Designing a minibinder for a putative pterin-4-alpha-carbinolamine dehydratase

Our target is a putative pterin-4-alpha-carbinolamine dehydratase from the Parcubacteria group. Its site spans a largely hydrophobic helical surface, a strand with accessible backbone, and loops bearing polar and aromatic side chains.

Target sequence: MNKPKILTKEEIESGLKNLPGWAYVEDPSTSLGTGKISKEYKFKDFLNAFNFISTLVSYFEEMDHHPDMHIYYNRVVFELQRFDIGGKVTDRDLTVAEEIEKHYSSL

Starting binder, 77 residues: MSLQERFRILFNEVANGVAFFQRTGRIEEKSEKAARDMKKLLEEMERMNLSEDELTMYKVGLIYYKKFMRYVEEYRS

Backbone model:
């Protein structure tokens, strides 16, 4: 059974080199190395932003891994981490971020 | 408030409720309230002549609403 691999800060930053605009956001309130990866995507208006989200819904369902989304008019912020391992960033979070980026690039 | 803005606000809350349950195994009251309001909005949309974009909003909203409500049932069982 393959478990998601918890990533060190160095591994996260290395993975993010291939994901322009994605950033690691550490949670300074814990000593456990918790944090998330995050990116804001901008569109012409809400409908374009929402249509982008709609292209990802089946992927999120298939992976059973739904990012936090914050929709501000024409902008969407995605945030990824795993709770069941204490709010850490994993290799699966990088995989989902990569897929979001691929969907965005194909617009 | 426009249909689009109502949908955006409610969808944000319901979608984040789904993500929150996946992270924590918990359901927040604000998310349940938003889900009830989303249900009402989806029912209103069913009675409208929706544009293609509005139909997409309806379909995706329904997917997230149903997923959230399944989590509510799991939480309470």
């Amino acid at each position: 059974m393959n478990k998601p691999k918890i990533l060190t800060k160095e591994e996260i930053e290395s993975g993010l080199k291939n994901l322009p605009g994605w950033a690691y956001v550490e949670d300074p309130s814990t000593s456990l190395g918790t944090g998330k990866i995050s990116k804001e995507y901008k569109f012409k208006d809400f409908l374009n932003a929402f249509n982008f989200i709609s292209t990802l819904v089946s992927y999120f369902e298939e992976m059973d891994h739904h990012p936090d989304m914050h929709i501000y008019y024409n902008r969407v912020v995605f945030e990824l981490q795993r709770f069941d391992i204490g709010g850490k960033v994993t290799d699966r979070d990088l995989t989902v971020a990569e897929e979001i980026e691929k969907h965005y690039s194909s617009l | 408030m426009s249909l689009q803005e109502r949908f955006r606000i409610l969808f944000n809350e319901v979608a984040n409720g789904v993500a929150f349950f996946q992270r924590t195994g918990r359901i927040e009251e604000k998310s349940e309230k938003a889900a009830r309001d989303m249900k009402k909005l989806l029912e209103e949309m069913e009675r409208m002549n929706l544009s293609e974009d509005e139909l997409t909003m309806y379909k995706v909203g329904l997917i997230y609403y149903k997923k959230f409500m399944r989590y509510v049932e799991e939480y309470r069982s």

The binder's first helix lies against target Phe46 and Phe50 and follows the strand from Asp68 to Ile71. Its third helix covers target Phe50 and Val57 and reaches Glu61 and Asp64. All structures and outcomes here are computed, with nothing measured experimentally. Each round changes the baseline, meaning the best binder so far.

Problem 1. Is the variant with p.Phe11Gly and p.Arg23Lys a stronger binder?

Solution. No, it is predicted to be far weaker. In the baseline's first helix, Phe11 nestles against target Phe50, Met69 and Ile71, while Arg23 forms a salt bridge with target Asp68. The variant cannot be placed reliably on the target. Glycine may empty a hydrophobic contact and loosen the helix, but the swaps are not tested separately.

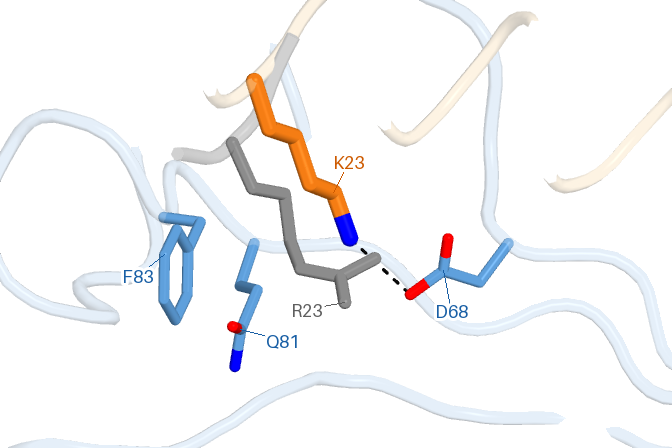
Binder swap p.Arg23Lys, with the old side chain gray, the new one orange, and target Asp68, Gln81 and Phe83 blue. Here and below, any dashes link polar atoms that lie close in one sampled model; a bond that most other predictions lack is treated as absent in the text.

Problem 2. True or false: relative to the baseline, p.Tyr64Ile would favor binding.

Solution. False; predicted binding is about the same. From the third helix, tyrosine meets target Val57, His66 and Met69, whereas isoleucine only grazes His66. A new hydrogen bond from binder Tyr71 to target Asp64 may help compensate.

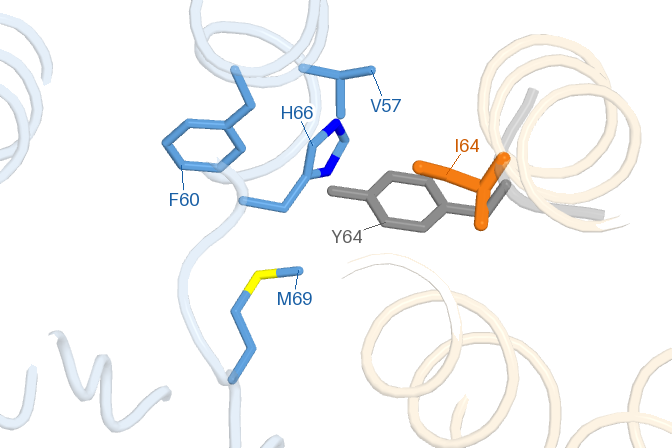
Binder swap p.Tyr64Ile with target Val57, Phe60, His66 and Met69.

Problem 3. Is binding gained or reduced with p.Lys67Phe?

Solution. Reduced, by prediction. Both side chains at this third-helix position rest against target Glu61 and His66, but only lysine forms salt bridges with Glu61 and Asp64. This acidic patch appears to value charge over bulk.

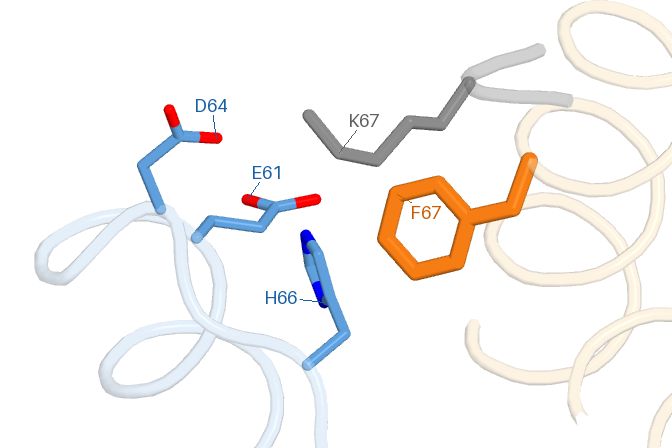
Binder swap p.Lys67Phe with target Glu61, Asp64 and His66.

Problem 4. Can you tell whether p.Val60Ala with p.Lys67Pro damages the interface?

Solution. Yes, predicted binding suffers greatly, and no dependable bound arrangement emerges. Binder Val60 ordinarily sits against target Phe50, Ser54 and Val57. Alanine offers less surface, while proline removes the lysine's charge and may distort the third helix. Either swap could contribute.

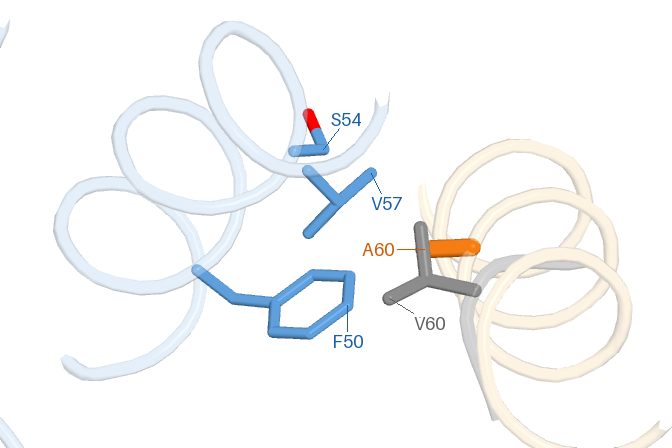
Binder swap p.Val60Ala with target Phe50, Ser54 and Val57.

Problem 5. How does the variant with p.Ala19Val and p.Val60Pro bind compared with the baseline?

Solution. It is predicted to bind more weakly. In the first helix, Val19 keeps alanine's contact with target Asp68 and adds Phe83. Binder Pro60 retains valine's neighbors, but binder Asp53 loses its hydrogen bond to target Asn51. Helix strain from proline is a plausible cause, though the pair does not isolate it.

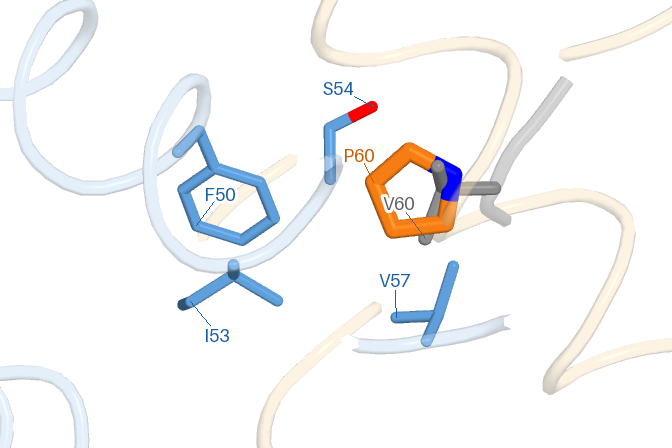
Binder swap p.Val60Pro with target Phe50, Ile53, Ser54 and Val57.

Problem 6. Is the p.Tyr71Leu variant a stronger binder?

Solution. No, it is expected to bind about as well. This third-helix tyrosine only brushes target Asp64, and leucine finds no lasting partner, so little seems to be at stake.

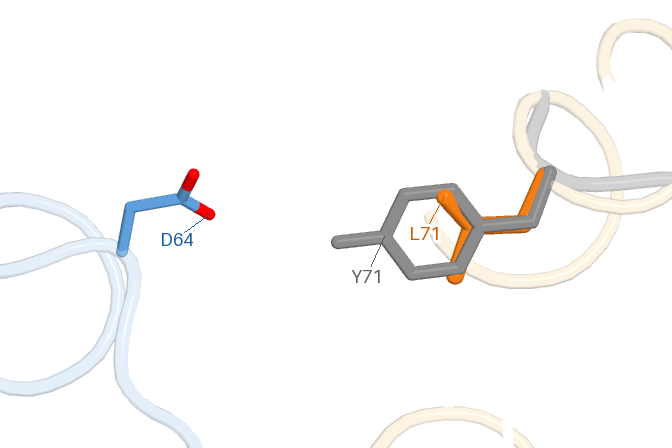
Binder swap p.Tyr71Leu with target Asp64.

Problem 7. True or false: p.Phe11Leu with p.Thr24Asn would favor binding.

Solution. False; modelled binding is essentially unaffected. Leucine keeps contact with target Phe50 and Ile71 but loses Met69, suggesting that a smaller hydrophobic group can do much of the job. Farther along the first helix, asparagine skims target Phe83 as threonine does. Binder Tyr64 gains a hydrogen bond to target His66, while binder Asp53 loses its bond to target Asn51.

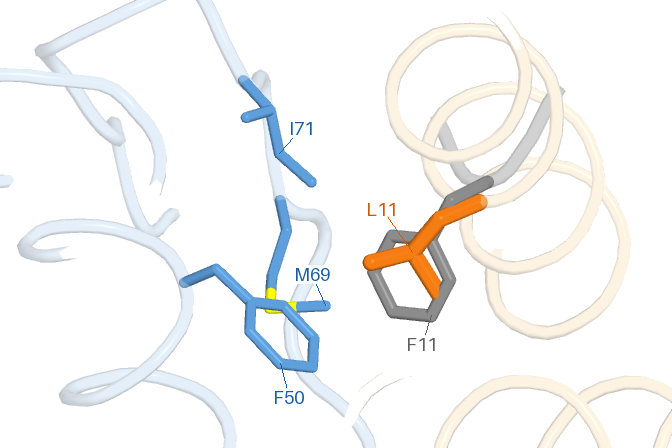
Binder swap p.Phe11Leu with target Phe50, Met69 and Ile71.

Problem 8. Is binding gained or reduced with p.Lys66Glu?

Solution. Neither; the prediction is about unchanged. Neither side chain at this third-helix position stays in touch with the target, which probably explains why reversing the charge is tolerated. The starting design remains our baseline.

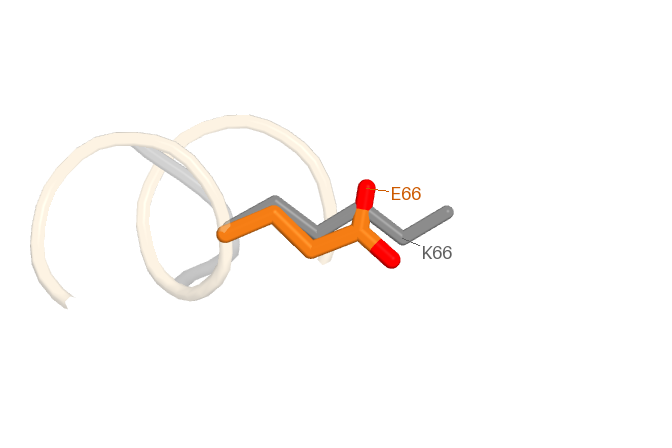
Binder swap p.Lys66Glu, with no target residue near enough to draw.

Problem 9. Does p.Lys67Gly damage the interface?

Solution. Yes, binding is expected to suffer. Glycine gives up the salt bridges to target Glu61 and Asp64 and the contact with His66. As with phenylalanine, the missing positive charge is a likely cause.

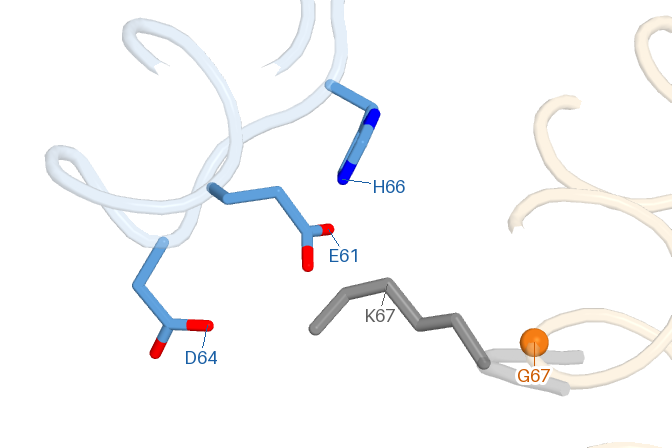
Binder swap p.Lys67Gly with target Glu61, Asp64 and His66.

Problem 10. How does the p.Gly17Ala variant bind compared with the baseline?

Solution. It is predicted to bind more tightly, and becomes the baseline. Neither residue makes a persistent target contact, although binder Met57 now reaches target Phe46. Alanine favors helices more than glycine does, so it may help indirectly by steadying the first helix.

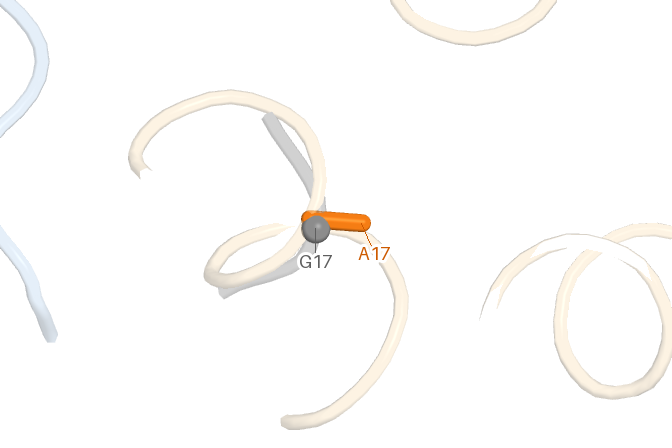
Binder swap p.Gly17Ala, with no target residue near enough to draw.

Problem 11. Is the p.Arg8Gln variant a stronger binder?

Solution. No, it is predicted to be weaker. From the first helix, arginine lies against target Phe46 and Ile71 and hydrogen-bonds to the Ile71 backbone. The shorter glutamine keeps only Phe46. Other contacts also slip, including the hydrogen bond from binder Gln22 to the target His66 side chain. In this baseline, arginine's reach seems to help secure the strand.

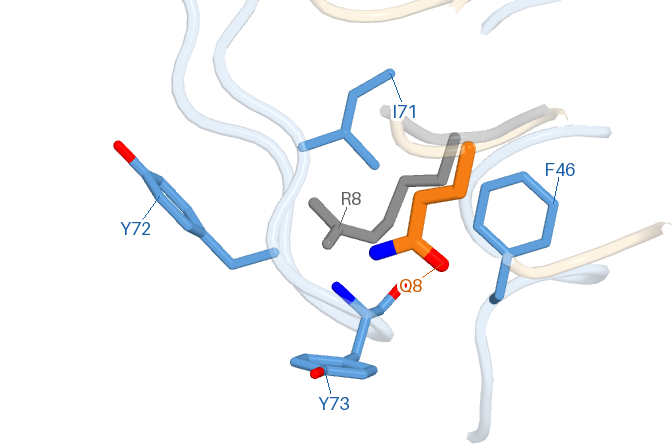
Binder swap p.Arg8Gln with target Phe46, Ile71, Tyr72 and Tyr73.

Problem 12. True or false: relative to the baseline, p.Gln22Glu would favor binding.

Solution. True, by prediction, and the swap is carried forward. At this first-helix position, glutamate preserves glutamine's hydrogen bonds to the side chain and backbone of target His66, and adds contact with His65. It also exchanges a hydrogen bond to target Asp64 for a close approach of like charges, while binder Asn16 loses its bond to the target Met69 backbone. A better fit to the histidines may outweigh these costs.

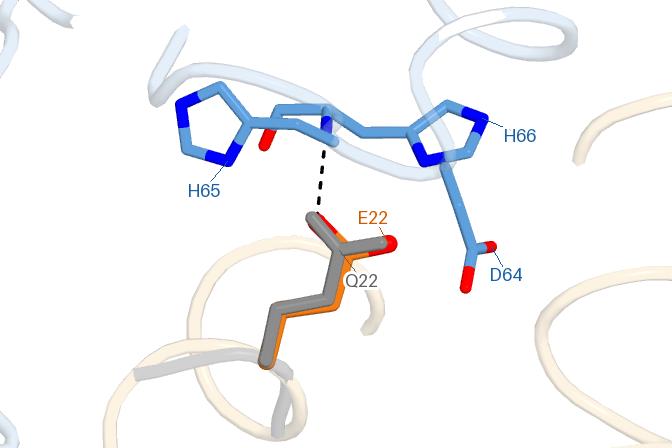
Binder swap p.Gln22Glu with target Asp64, His65 and His66.

Problem 13. Is binding gained or reduced with p.Ala15Ser and p.Glu22Arg?

Solution. Predicted binding is sharply reduced. In the first helix, serine, like alanine, hardly reaches target Met69. Arginine forms a salt bridge with target Asp64 but abandons His65 and His66. Losing the histidines is the likelier explanation, though serine may share the blame. Notice that a new salt bridge guarantees nothing.

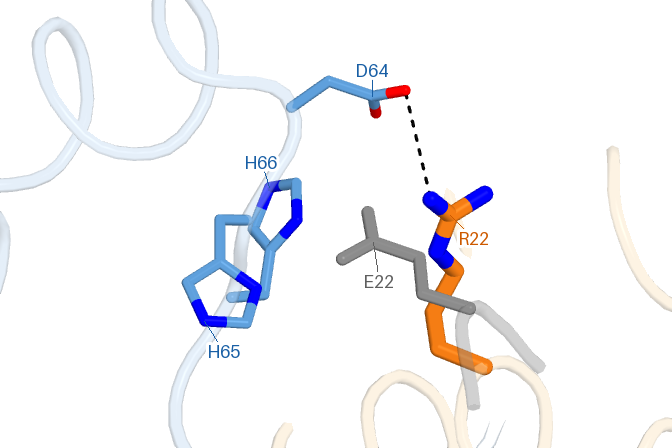
Binder swap p.Glu22Arg with target Asp64, His65 and His66.

Problem 14. Can you tell whether p.Gln4Glu with p.Asn16Gln damages the interface?

Solution. No, binding is expected to benefit, and both first-helix swaps join the baseline. Binder Glu4 keeps glutamine's contacts with target Phe46 and Leu47. The longer Gln16 rests against and hydrogen-bonds to target His70, which asparagine only grazes. Meanwhile, binder Arg8 shifts from target Ile71 to Tyr73, and binder Phe11 picks up target Ile53. The His70 bond is an attractive explanation, but neither swap is tested alone.

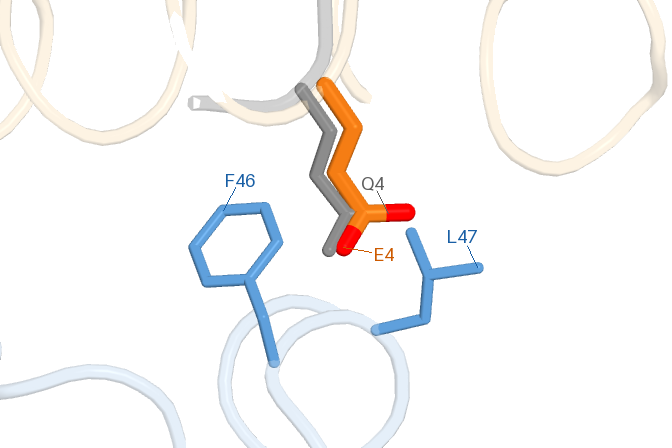
Binder swap p.Gln4Glu with target Phe46 and Leu47.

Problem 15. How does the p.Arg8Gly variant bind compared with the baseline?

Solution. It is predicted to bind much as the baseline does, so arginine stays. Contacts with target Phe46 and Tyr73 dwindle to a light touch on Phe46. Why does this differ from the glutamine round? Perhaps because arginine has already given up its bond to the target Ile71 backbone, leaving less to lose.

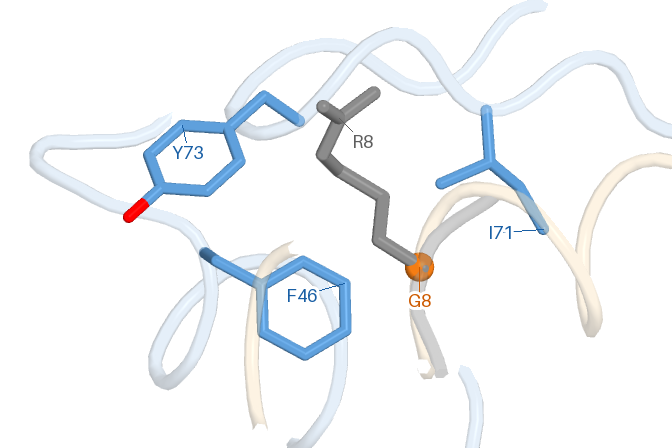
Binder swap p.Arg8Gly with target Phe46, Ile71 and Tyr73.

Problem 16. Is the variant with p.Glu4Phe and p.Ile63Leu a stronger binder?

Solution. No, its computed binding is weaker. Phenylalanine keeps target Leu47 but loses Phe46, while leucine in the third helix meets target Val57 and Glu61 just as isoleucine does. Binder Arg8 even regains its bond to the target Ile71 backbone. These mixed changes do not clearly explain the decline.

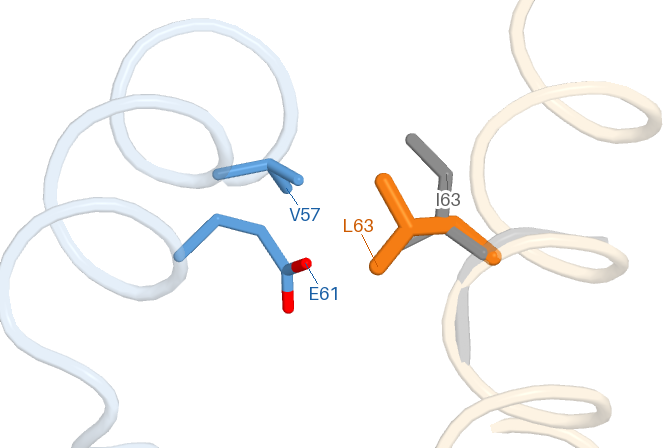
Binder swap p.Ile63Leu with target Val57 and Glu61.

The best design overall carries p.Gln4Glu, p.Asn16Gln, p.Gly17Ala and p.Gln22Glu, and is predicted to bind far better than the start.

Final sequence: MSLEERFRILFNEVAQAVAFFERTGRIEEKSEKAARDMKKLLEEMERMNLSEDELTMYKVGLIYYKKFMRYVEEYRS

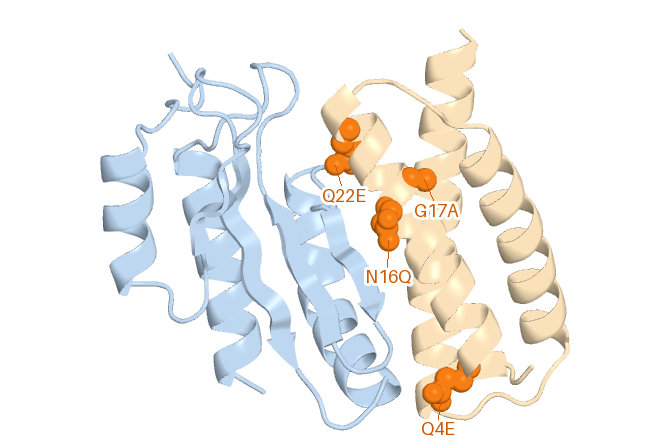
The whole final complex, with the target pale blue, the binder pale orange, and side chains that differ from the start as orange spheres.

So what does this target want? The predictions favor a hydrophobic center, with binder Phe7, Phe11, Met57, Val60 and Ile63 covering the surface around target Phe46, Phe50 and Val57. Leucine appears tolerable at binder position 11.

Around that center, they favor well-placed polar groups on the binder: Asn12 at the target Ile71 backbone, Glu22 at target His65 and His66, and positive side chains at 23 and 67 facing target Asp68 and Asp64. Binder Gln16, reaching target His70, is favored in company with Glu4. Alanine is preferred to glycine at binder position 17, away from the contact surface. Binder positions 64, 66 and 71 tolerate the swaps tried, while the value of Arg8 seems to depend on its surroundings.

The predictions argue against removing the charge of binder Lys67. On the less certain evidence of paired swaps, they also discourage proline in the third helix, glycine at 11, arginine at 22, and phenylalanine at 4 together with leucine at 63.